The starting design is an antibody Fv modelled against Cse2/CasB, a type I-E CRISPR-associated protein from Betaproteobacteria. All structures and binding outcomes here are computed, not measured.

Target: MKQFLSEPQQALVVLWWNGLQNENGRPAGPFAMLTHGDRAQLRRCALPDDVLLLSSLHRLAQALQKADGPAVPLSALALAAGVLSHVTDHIPGKDFARALGSKNGTDRPCMSELRFQQLQTCRDEVAFFRQARRAVDLLGGTTDVGRLANDLLNWVHEYRQPDPALPPAQRLKLRWATLYYQAALPESADEQARQPS

Starting design: VH: EVQLVQSGAEVKKPGASVKVSCKASGYTKSLITIHWVRQAPGQGLEWIGYIILQFGGSTYARKFQGRVTMTADTSTSTVYMELSSLRSEDTAVYYCARGESFGNPYFPYWGQGTLVTVSS VL: DVQVTQSPSSLSASVGDRVTITCRSSQSLVVDENSDRLSWYLHKPGKAPQLLIYEASKRESGVPDRFSGSGSGTDFTLTISSLQPEDFATYYCQQSRTYRLTFGQGTKVEIK

Backbone model:
């Protein structure tokens, strides 16, 4: 699978997101100056390009540029940052698309199939920005911040530079569909009949 | 081979600070995240926080916010945990621990422990 | 923060006994299918903790097969199928569903 953020870069995104949660006592590191005020500014951005005006984005961009990993386009990072400002609880390893399909003890997935299909058929980055924020909100603001950042950058890349030679298993939209439906579809009758214990 | 080597035992008076070091070795390029865990006599294990060596970025348990500071020195592959305003209940063995990756924090690798004693 | 609570707090057992320790979480620890963020450790005085089980049921390399973990969601169990002399120790569960980790209170397994 193609990485759009290296492991060090994903860790920096998590540290940046942590900085947005600061109330009292700040952690050491490159984002110790960030606060809830920066988070509020990010959440007020109606468009991805509004995020380009915020110092919190540029601090993240500078840190990612210095870290080992691929170059990250600033306008793609702006879209990701605006979406990540809706996350309220960072859960290491929690996959965004699988979580959207998960029922969590109910009989319905967190994101309805109709809404998931709307997310998958976004025709421009502004529509995707809005739908991705809505998807985060439907999860109660819970996801892996670093993994979601990588996925969001992957989405923007596939949108801007479609590659018909890219294997289907490496395409974000197909991977998201697989994970969503694995969680959302009912257990098969064969599996139910073969649970001896 | 991954190794975590900690600084030696410390004896401190109430109100002082202590700084414990943890040197990571046997590793070259991936992210090094060091967690700190303590155990007071007769008590359970208690997580204090983590620091990412390469970036100096850290997160602390809510209980330790305001009293703990973690720092890193990439040139020596060493992290430090400093606990201030010490009280007798801070008497404990302090461990550093490391997992396989940042995103999956369980700990096959532990330092030898550092006894910190706080007494008048 | 996610809290985890162990039961019992202590027990007495003999070599060869089957021992069962439970861990209950204040929130579901499910992250993905087959990925519950609960780990089990063994700890002896004067030694570093030793990882036994990760992701609820996966045994760490080098850990004897008498140790097994089970459960999902909020309820988890560590089982020692036949207790050995070296197994008298305190056992801890640990949640890692969130980036702020928590340990259970511990379960002391003592020789009868």
């Amino acid at each position: 699978m193609k990485q759009f953020l290296s492991e060090p870069q994903q860790a920096l995104v998590v540290l940046w997101w942590n900085g947005l949660q600061n109330e009292n006592g700040r952690p050491a590191g490159p984002f110790a100056m960030l606060t809830h005020g920066d988070r509020a500014q990010l959440r007020r951005c109606a468009l991805p390009d509004d995020v380009l005006l915020l110092s919190s984005l540029h601090r993240l961009a500078q840190a990612l540029q210095k870290a080992d990993g691929p170059a990250v386009p600033l306008s793609a990072l702006a879209l990701a940052a605006g979406v990540l400002s809706h996350v309220t609880d960072h859960i290491p390893g929690k996959d965004f698309a699988r979580a959207l399909g998960s029922k969590n003890g109910t009989d319905r997935p967190c994101m309805s199939e109709l809404r998931f299909q709307q997310l998958q058929t976004c025709r421009d980055e502004v529509a995707f920005f809005r739908q991705a924020r809505r998807a985060v909100d439907l999860l109660g603001g819970t996801t892996d911040v670093g993994r979601l950042a990588n996925d969001l950058l992957n989405w923007v890349h596939e949108y801007r530079q479609p590659d018909p030679a890219l294997p289907p298993a490496q395409r974000l939209k197909l991977r998201w569909a697989t994970l969503y439906y694995q969680a959302a579809l009912p257990e098969s009758a064969d599996e139910q009949a073969r649970q001896p214990s | 081979e991954v190794q975590l080597v900690q600084s030696g035992a410390e004896v401190k008076k109430p109100g002082a600070s202590v700084k414990v070091s943890c040197k990571a070795s046997g590793y070259t390029k991936s992210l090094i995240t060091i967690h700190w865990v303590r155990q007071a006599p007769g008590q359970g294990l208690e997580w204090i926080g983590y620091i990412i060596l390469q970036f100096g970025g850290s997160t602390y348990a809510r209980k330790f916010q305001g009293r703990v500071t973690m720092t890193a020195d990439t040139s020596t592959s060493t992290v430090y945990m400093e606990l201030s305003s010490l009280r007798s209940e801070d008497t404990a063995v302090y461990y550093c621990a490391r997992g396989e990756s940042f995103g999956n924090p369980y700990f096959p690798y532990w330092g030898q422990g550092t006894l910190v004693t706080v007494s008048s | 923060d996610v809290q985890v609570t162990q039961s019992p707090s202590s027990l007495s057992a003999s070599v060869g006994d089957r021992v069962t320790i439970t861990c209950r979480s204040s929130q579901s620890l499910v992250v993905d299918e087959n990925s519950d963020r609960l780990s089990w450790y063994l700890h002896k005085p004067g030694k570093a903790p030793q990882l036994l089980i990760y992701e609820a049921s996966k045994r760490e390399s080098g850990v004897p097969d008498r140790f097994s973990g089970s459960g999902s969601g909020t309820d988890f169990t560590l089982t020692i199928s036949s207790l050995q002399p070296e197994d008298f120790a305190t056992y801890y569960c640990q949640q890692s569903r969130t980036y702020r980790l928590t340990f259970g209170q511990g379960t002391k397994v003592e020789i009868k």

Binder residues carry H: or L: for the heavy or light chain, target residues have no prefix, and numbering is sequential along each chain. The heavy chain covers a helical surface, with H:F55 against P8, L12, L15 and A67, H:F102 against A11 and V14, and H:T59 hydrogen bonded to N18. The light chain holds the loop from H90 to K94, reaches W17 through L:Y99, and forms salt bridges to R98. Each variant is made from the best design so far, called the template.

The first variant, H:S101D/H:G103L, changes two small CDR-H3 residues. H:S101 grazes E7, and H:G103 lightly touches P92 and G93. The pair is expected to weaken binding, and the template stays. No reliable pose emerges. An acid near E7 could be repelled, or leucine could crowd the target loop, but the two effects cannot be separated.

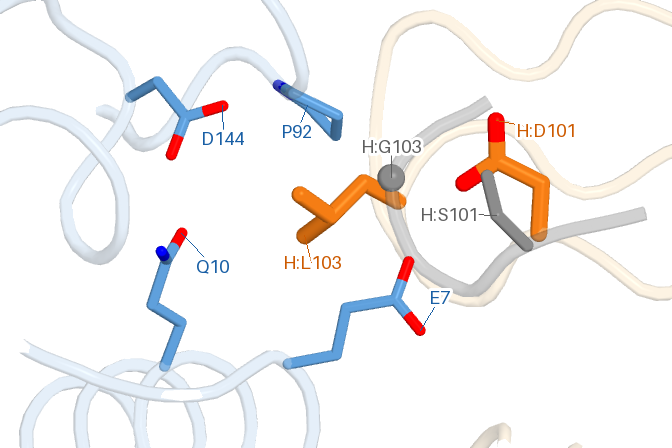
H:G103L and H:S101D near E7, Q10, P92 and D144, with old side chains gray, new ones orange and target residues blue. The close-ups each come from a single predicted structure, whose polar contacts are dashed; the description keeps to bonds found in a majority of the models.

H:Y50D/L:V31G replaces a CDR-H2 tyrosine that just reaches N18 and a CDR-L1 valine resting on G93 and K94. This variant is predicted to underperform the template, and its placement on the target is uncertain. Both changes remove nonpolar surface, and the aspartate may also put a charge where little water can reach it.

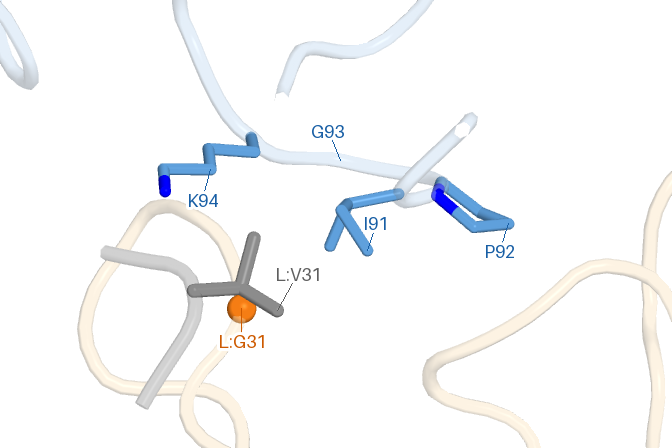
L:V31G beside target residues I91, P92, G93 and K94.

H:G103S gives a small polar side chain to the CDR-H3 glycine bordering P92 and G93. Predicted binding improves greatly, and this becomes the template. The serine touches the same residues lightly and also brushes D144, while L:E33 loses its salt bridge to R98. These contacts do not explain so large a gain. One possibility is that serine, being less flexible than glycine, steadies the loop while adding little bulk.

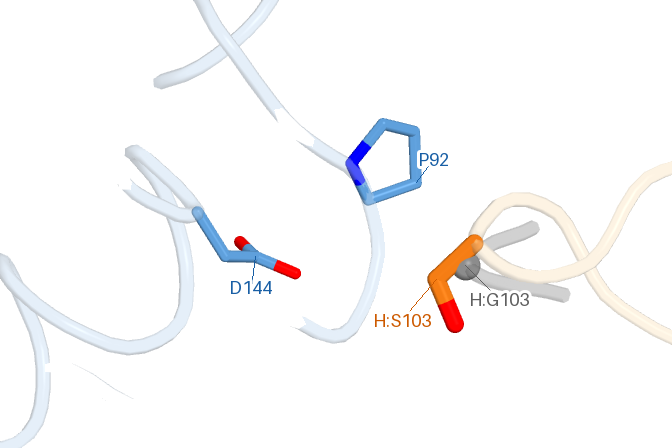
H:G103S with target residues P92 and D144.

H:L31K/L:V31W alters a hydrophobic contact on each chain: the CDR-H1 leucine on P8 and the CDR-L1 valine on G93 and K94. It is expected to weaken binding severely and is dropped. With no dependable pose, any reason is tentative. Lysine brings a charge to a nonpolar proline contact, and tryptophan may be too large for the space valine occupies.

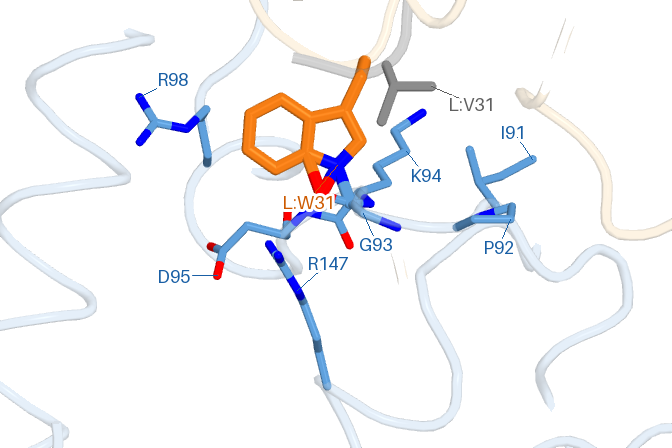
L:V31W with the target stretch I91 to D95, plus R98 and R147.

H:T59S/L:Y99F removes a methyl group from the CDR-H2 threonine that hydrogen bonds to N18, and a hydroxyl from the CDR-L3 tyrosine lying against W17 and H90. In the prediction it roughly matches the template, which is retained. The serine only grazes N18, and the phenylalanine keeps H90 but not W17. Those contacts apparently can loosen at little net cost here, although one change could be masking the other.

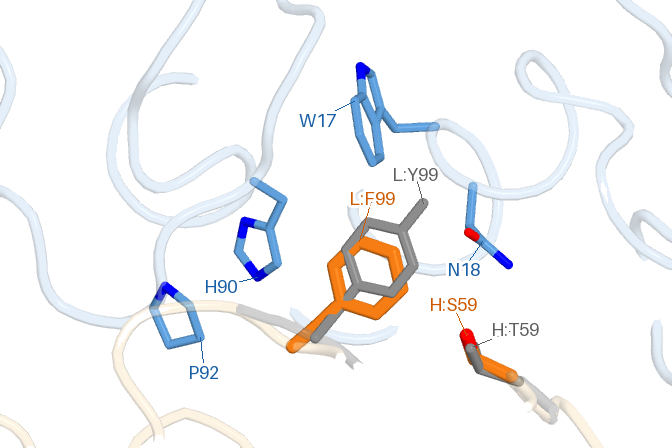
L:Y99F and H:T59S among W17, N18, H90 and P92.

H:I52V/L:R97Y shortens a CDR-H2 contact with L15 and replaces a CDR-L3 arginine that lies against I91 and forms a salt bridge with D89. Computed binding improves greatly over the template, so both changes are carried forward. The valine still meets L15. The tyrosine keeps I91 and hydrogen bonds to K94, and L:Y99 gains a backbone-to-backbone hydrogen bond with H90. The arginine sits near the like charge of K94 in the starting design, so a neutral aromatic residue plausibly suits this loop better, though the valine may share the credit.

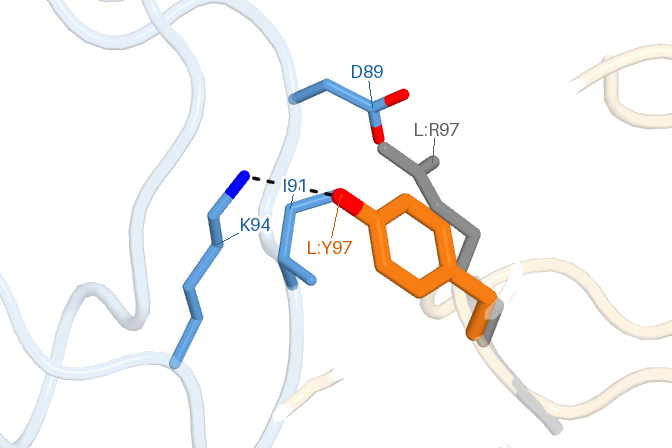
L:R97Y with D89, I91 and K94.

H:F55W/L:Y99D changes two aromatic residues. H:F55 in CDR-H2 covers P8, L12 and L15, while L:Y99 contacts W17 and H90 and makes the new backbone bond. The combination is expected to weaken binding and is set aside. Tryptophan keeps the phenylalanine's partners and adds P30, but aspartate retains only the packing with H90. Losing W17 and the backbone bond is a likely cost, though the larger ring is not tested alone.

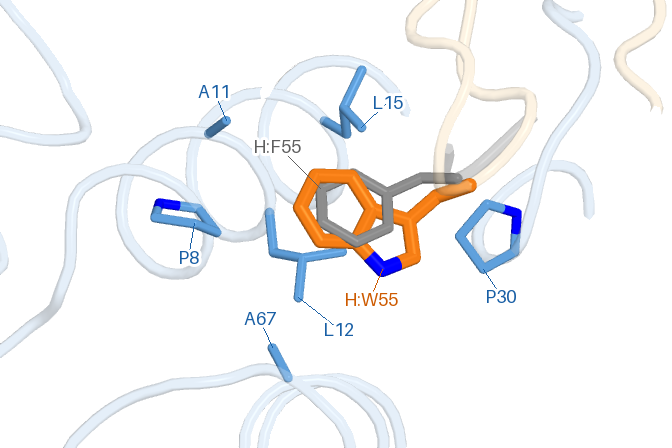
H:F55W among P8, A11, L12, L15, P30 and A67.

H:G56E adds an acidic side chain to a CDR-H2 glycine whose backbone hydrogen bonds to that of G29. Its predicted standing is about level with the template, and it is not adopted. The backbone bond survives, and the glutamate finds no new partner, which suggests that its side chain adds little to the interface.

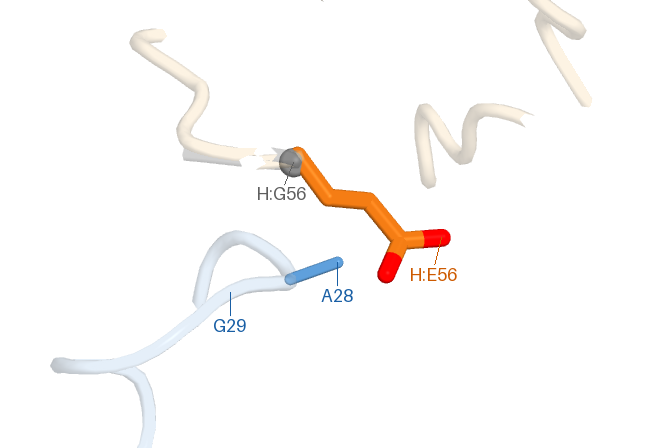
H:G56E next to A28 and G29.

In H:S58A/H:P105L, the CDR-H2 serine being replaced hydrogen bonds to the backbone of A28 and, through its own backbone, to N18. The CDR-H3 proline has no consistent target contact. Modelled binding improves, and both changes enter the template. Alanine only skims L15 and N18, while leucine settles against P92. Elsewhere, L:Y99 gains a hydrogen bond to N18 and L:D32 loses its salt bridge to R98. The new nonpolar contact may help outweigh the lost polar ones, but neither change is isolated.

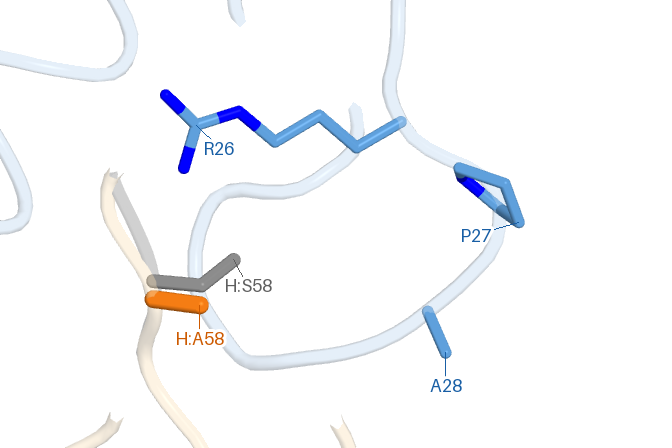
H:S58A with R26, P27 and A28.

H:S103P/L:Y97D revisits two adopted residues, the serine at the edge of P92 and the tyrosine engaging I91 and K94. It is expected to weaken binding sharply, and no credible pose is found. Proline restricts the backbone and removes its amide hydrogen, which may distort CDR-H3. Aspartate could in principle pair with K94, but it lacks the reach and the broad face that tyrosine offers I91.

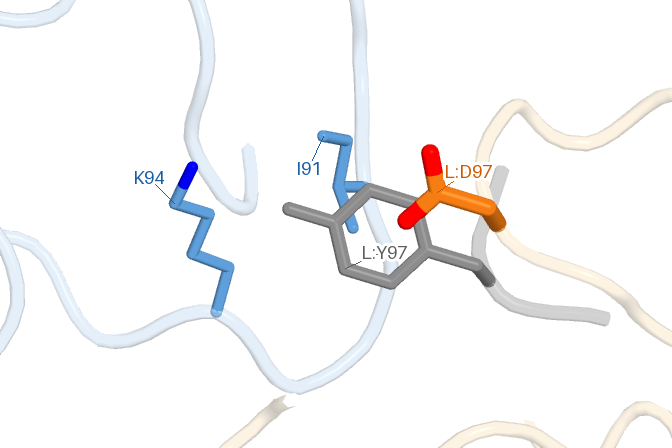
L:Y97D beside I91 and K94.

H:L31M/H:F102Y makes conservative changes to the leucine on P8 and the CDR-H3 phenylalanine on A11 and V14. It is predicted to fall short of the template. Methionine still contacts P8. Tyrosine keeps A11, lies against E7 and hydrogen bonds to its backbone, but leaves V14. The hydroxyl may draw the ring away from its hydrophobic seat, and the more flexible methionine could carry its own cost.

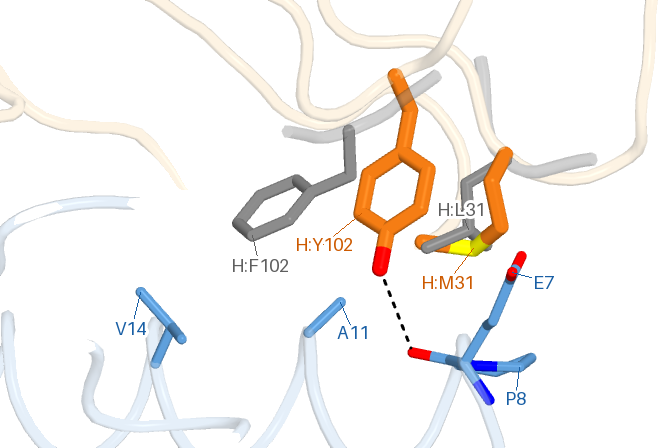
H:F102Y and H:L31M with E7, P8, A11 and V14.

H:G57P/H:S101G changes a CDR-H2 glycine in slight contact with L15 and P30, together with the serine that grazes E7. Predicted binding deteriorates badly versus the template, and there is no trustworthy pose to inspect. Glycine can take backbone angles closed to proline, so CDR-H2 may be forced out of shape, while the new glycine may loosen CDR-H3.

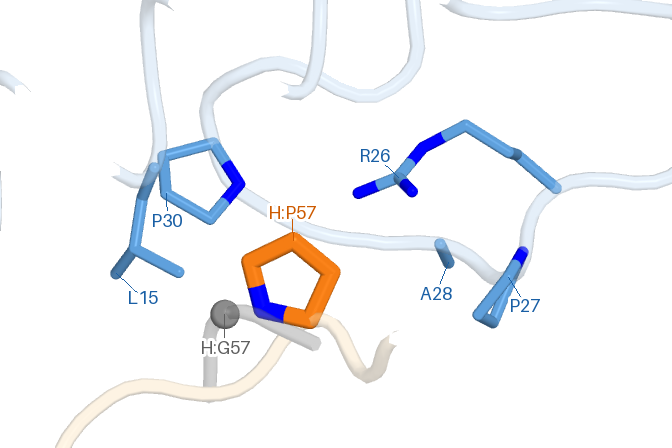
H:G57P near L15, R26, P27, A28 and P30.

H:G56E now returns on the updated template, where the glycine only brushes G29 and P30. It is expected to leave binding about as it is, so glycine stays. The glutamate makes faint contact with A28, G29 and P30. The same result in two backgrounds suggests that this position tolerates the acid without using it.

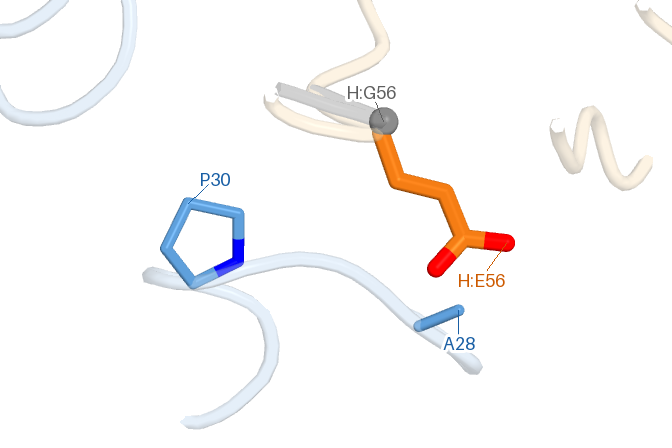
H:G56E alongside A28 and P30.

H:G57F/H:T59E places a ring at the glycine near L15 and P30, and an acid at the threonine that both touches and hydrogen bonds to N18. The variant is computed to underperform the template by a wide margin. Phenylalanine contacts L15, N18, R26 and P30, glutamate forms a salt bridge with R26, H:F102 reaches L15, and L:D32 regains R98. However, H:F55 loses P8, and L:Y99 loses both W17 and its bond to N18. The new contacts seem to come at the expense of more valuable ones.

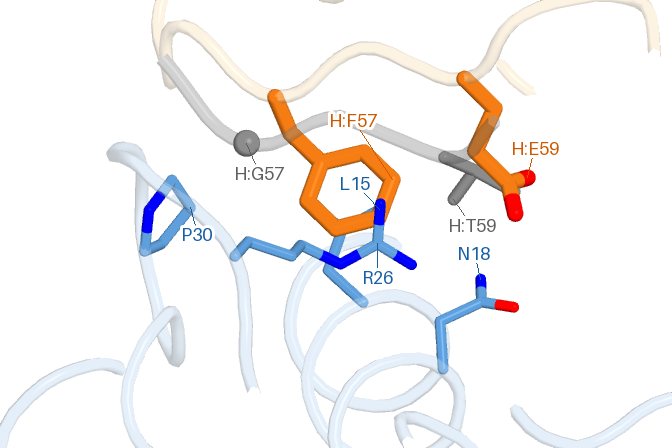
H:G57F and H:T59E with L15, N18, R26 and P30.

H:L31V/H:F55V shrinks the leucine on P8 and the phenylalanine spanning P8, L12 and L15. Modelled binding declines relative to the template. H:V31 touches E7 and P8, but H:V55 reaches only L12. Packing on N18 passes from H:T59 to L:Y99, L:V31 loses G93, and the backbone bond to H90 disappears. Valine is probably too short to cover the patch that the ring spans, although both changes may contribute.

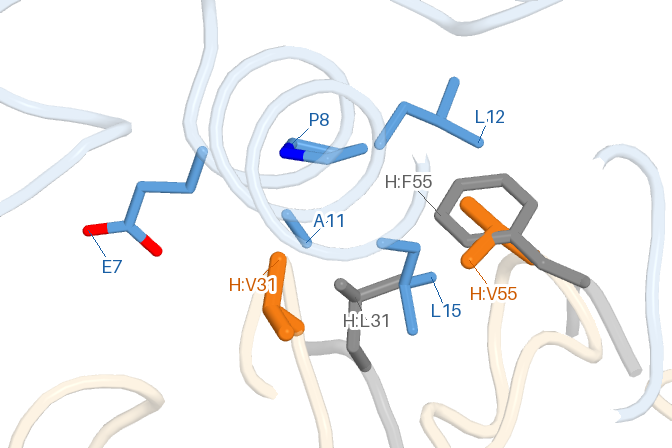
H:F55V and H:L31V against E7, P8, A11, L12 and L15.

H:G57Y changes only the glycine that lies lightly against L15 and P30. It is expected to weaken binding and is not kept. Tyrosine contacts L15, P27 and P30, and the binder shifts on the target. H:F102 gains L15 and L:D32 pairs with R98, but H:T59 lets go of N18 and H:L105 leaves P92. This single change suggests that bulk at H:57 displaces the wider interface, as it may also do in the phenylalanine variant.

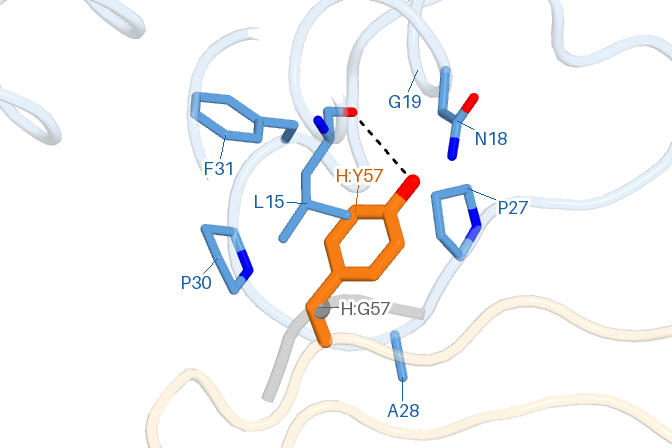
H:G57Y with L15, N18, P27, P30 and neighbouring target residues.

The best design overall carries H:I52V/H:S58A/H:G103S/H:P105L/L:R97Y. It is predicted to bind far better than the start, and its interface is modelled with confidence.

Final design: VH: EVQLVQSGAEVKKPGASVKVSCKASGYTKSLITIHWVRQAPGQGLEWIGYIVLQFGGATYARKFQGRVTMTADTSTSTVYMELSSLRSEDTAVYYCARGESFSNLYFPYWGQGTLVTVSS VL: DVQVTQSPSSLSASVGDRVTITCRSSQSLVVDENSDRLSWYLHKPGKAPQLLIYEASKRESGVPDRFSGSGSGTDFTLTISSLQPEDFATYYCQQSYTYRLTFGQGTKVEIK

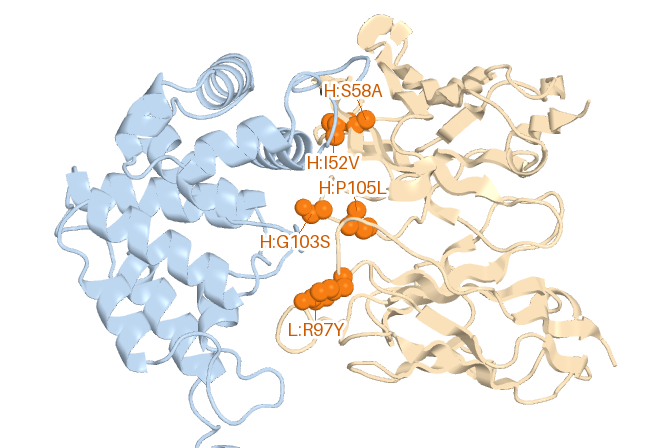
The final complex, with the target pale blue, the binder pale orange and side chains that differ from the start as orange spheres.

The predictions favor a binder that holds the helical surface and the H90 to K94 loop together. On the helix, they favor nonpolar side chains: H:L31 on P8, H:F55 across P8, L12 and L15, and H:F102 on A11 and V14. In the final model H:Y50 also covers L15, framework residue H:Y60 rests on R26, and H:T59 and L:Y99 hydrogen bond to N18.

At the loop, they favor an aromatic residue at L:99 against H90, tyrosine at L:97 for I91 and K94, a modest hydrophobic residue at L:31, and leucine at H:105 on P92, with support from L:T98 on I91 and L:R37 at the P92 backbone. Small residues matter too: serine at H:103 is the one gain traced to a single change, and glycine fares best at H:57.

The predictions argue against large rings at H:57 and, less directly because the changes come in pairs, against proline at H:57 or H:103 and aspartate in place of the interface tyrosines. Salt bridges to R98 appear dispensable, and added contacts are not favored when they loosen the hold on the helix or the loop.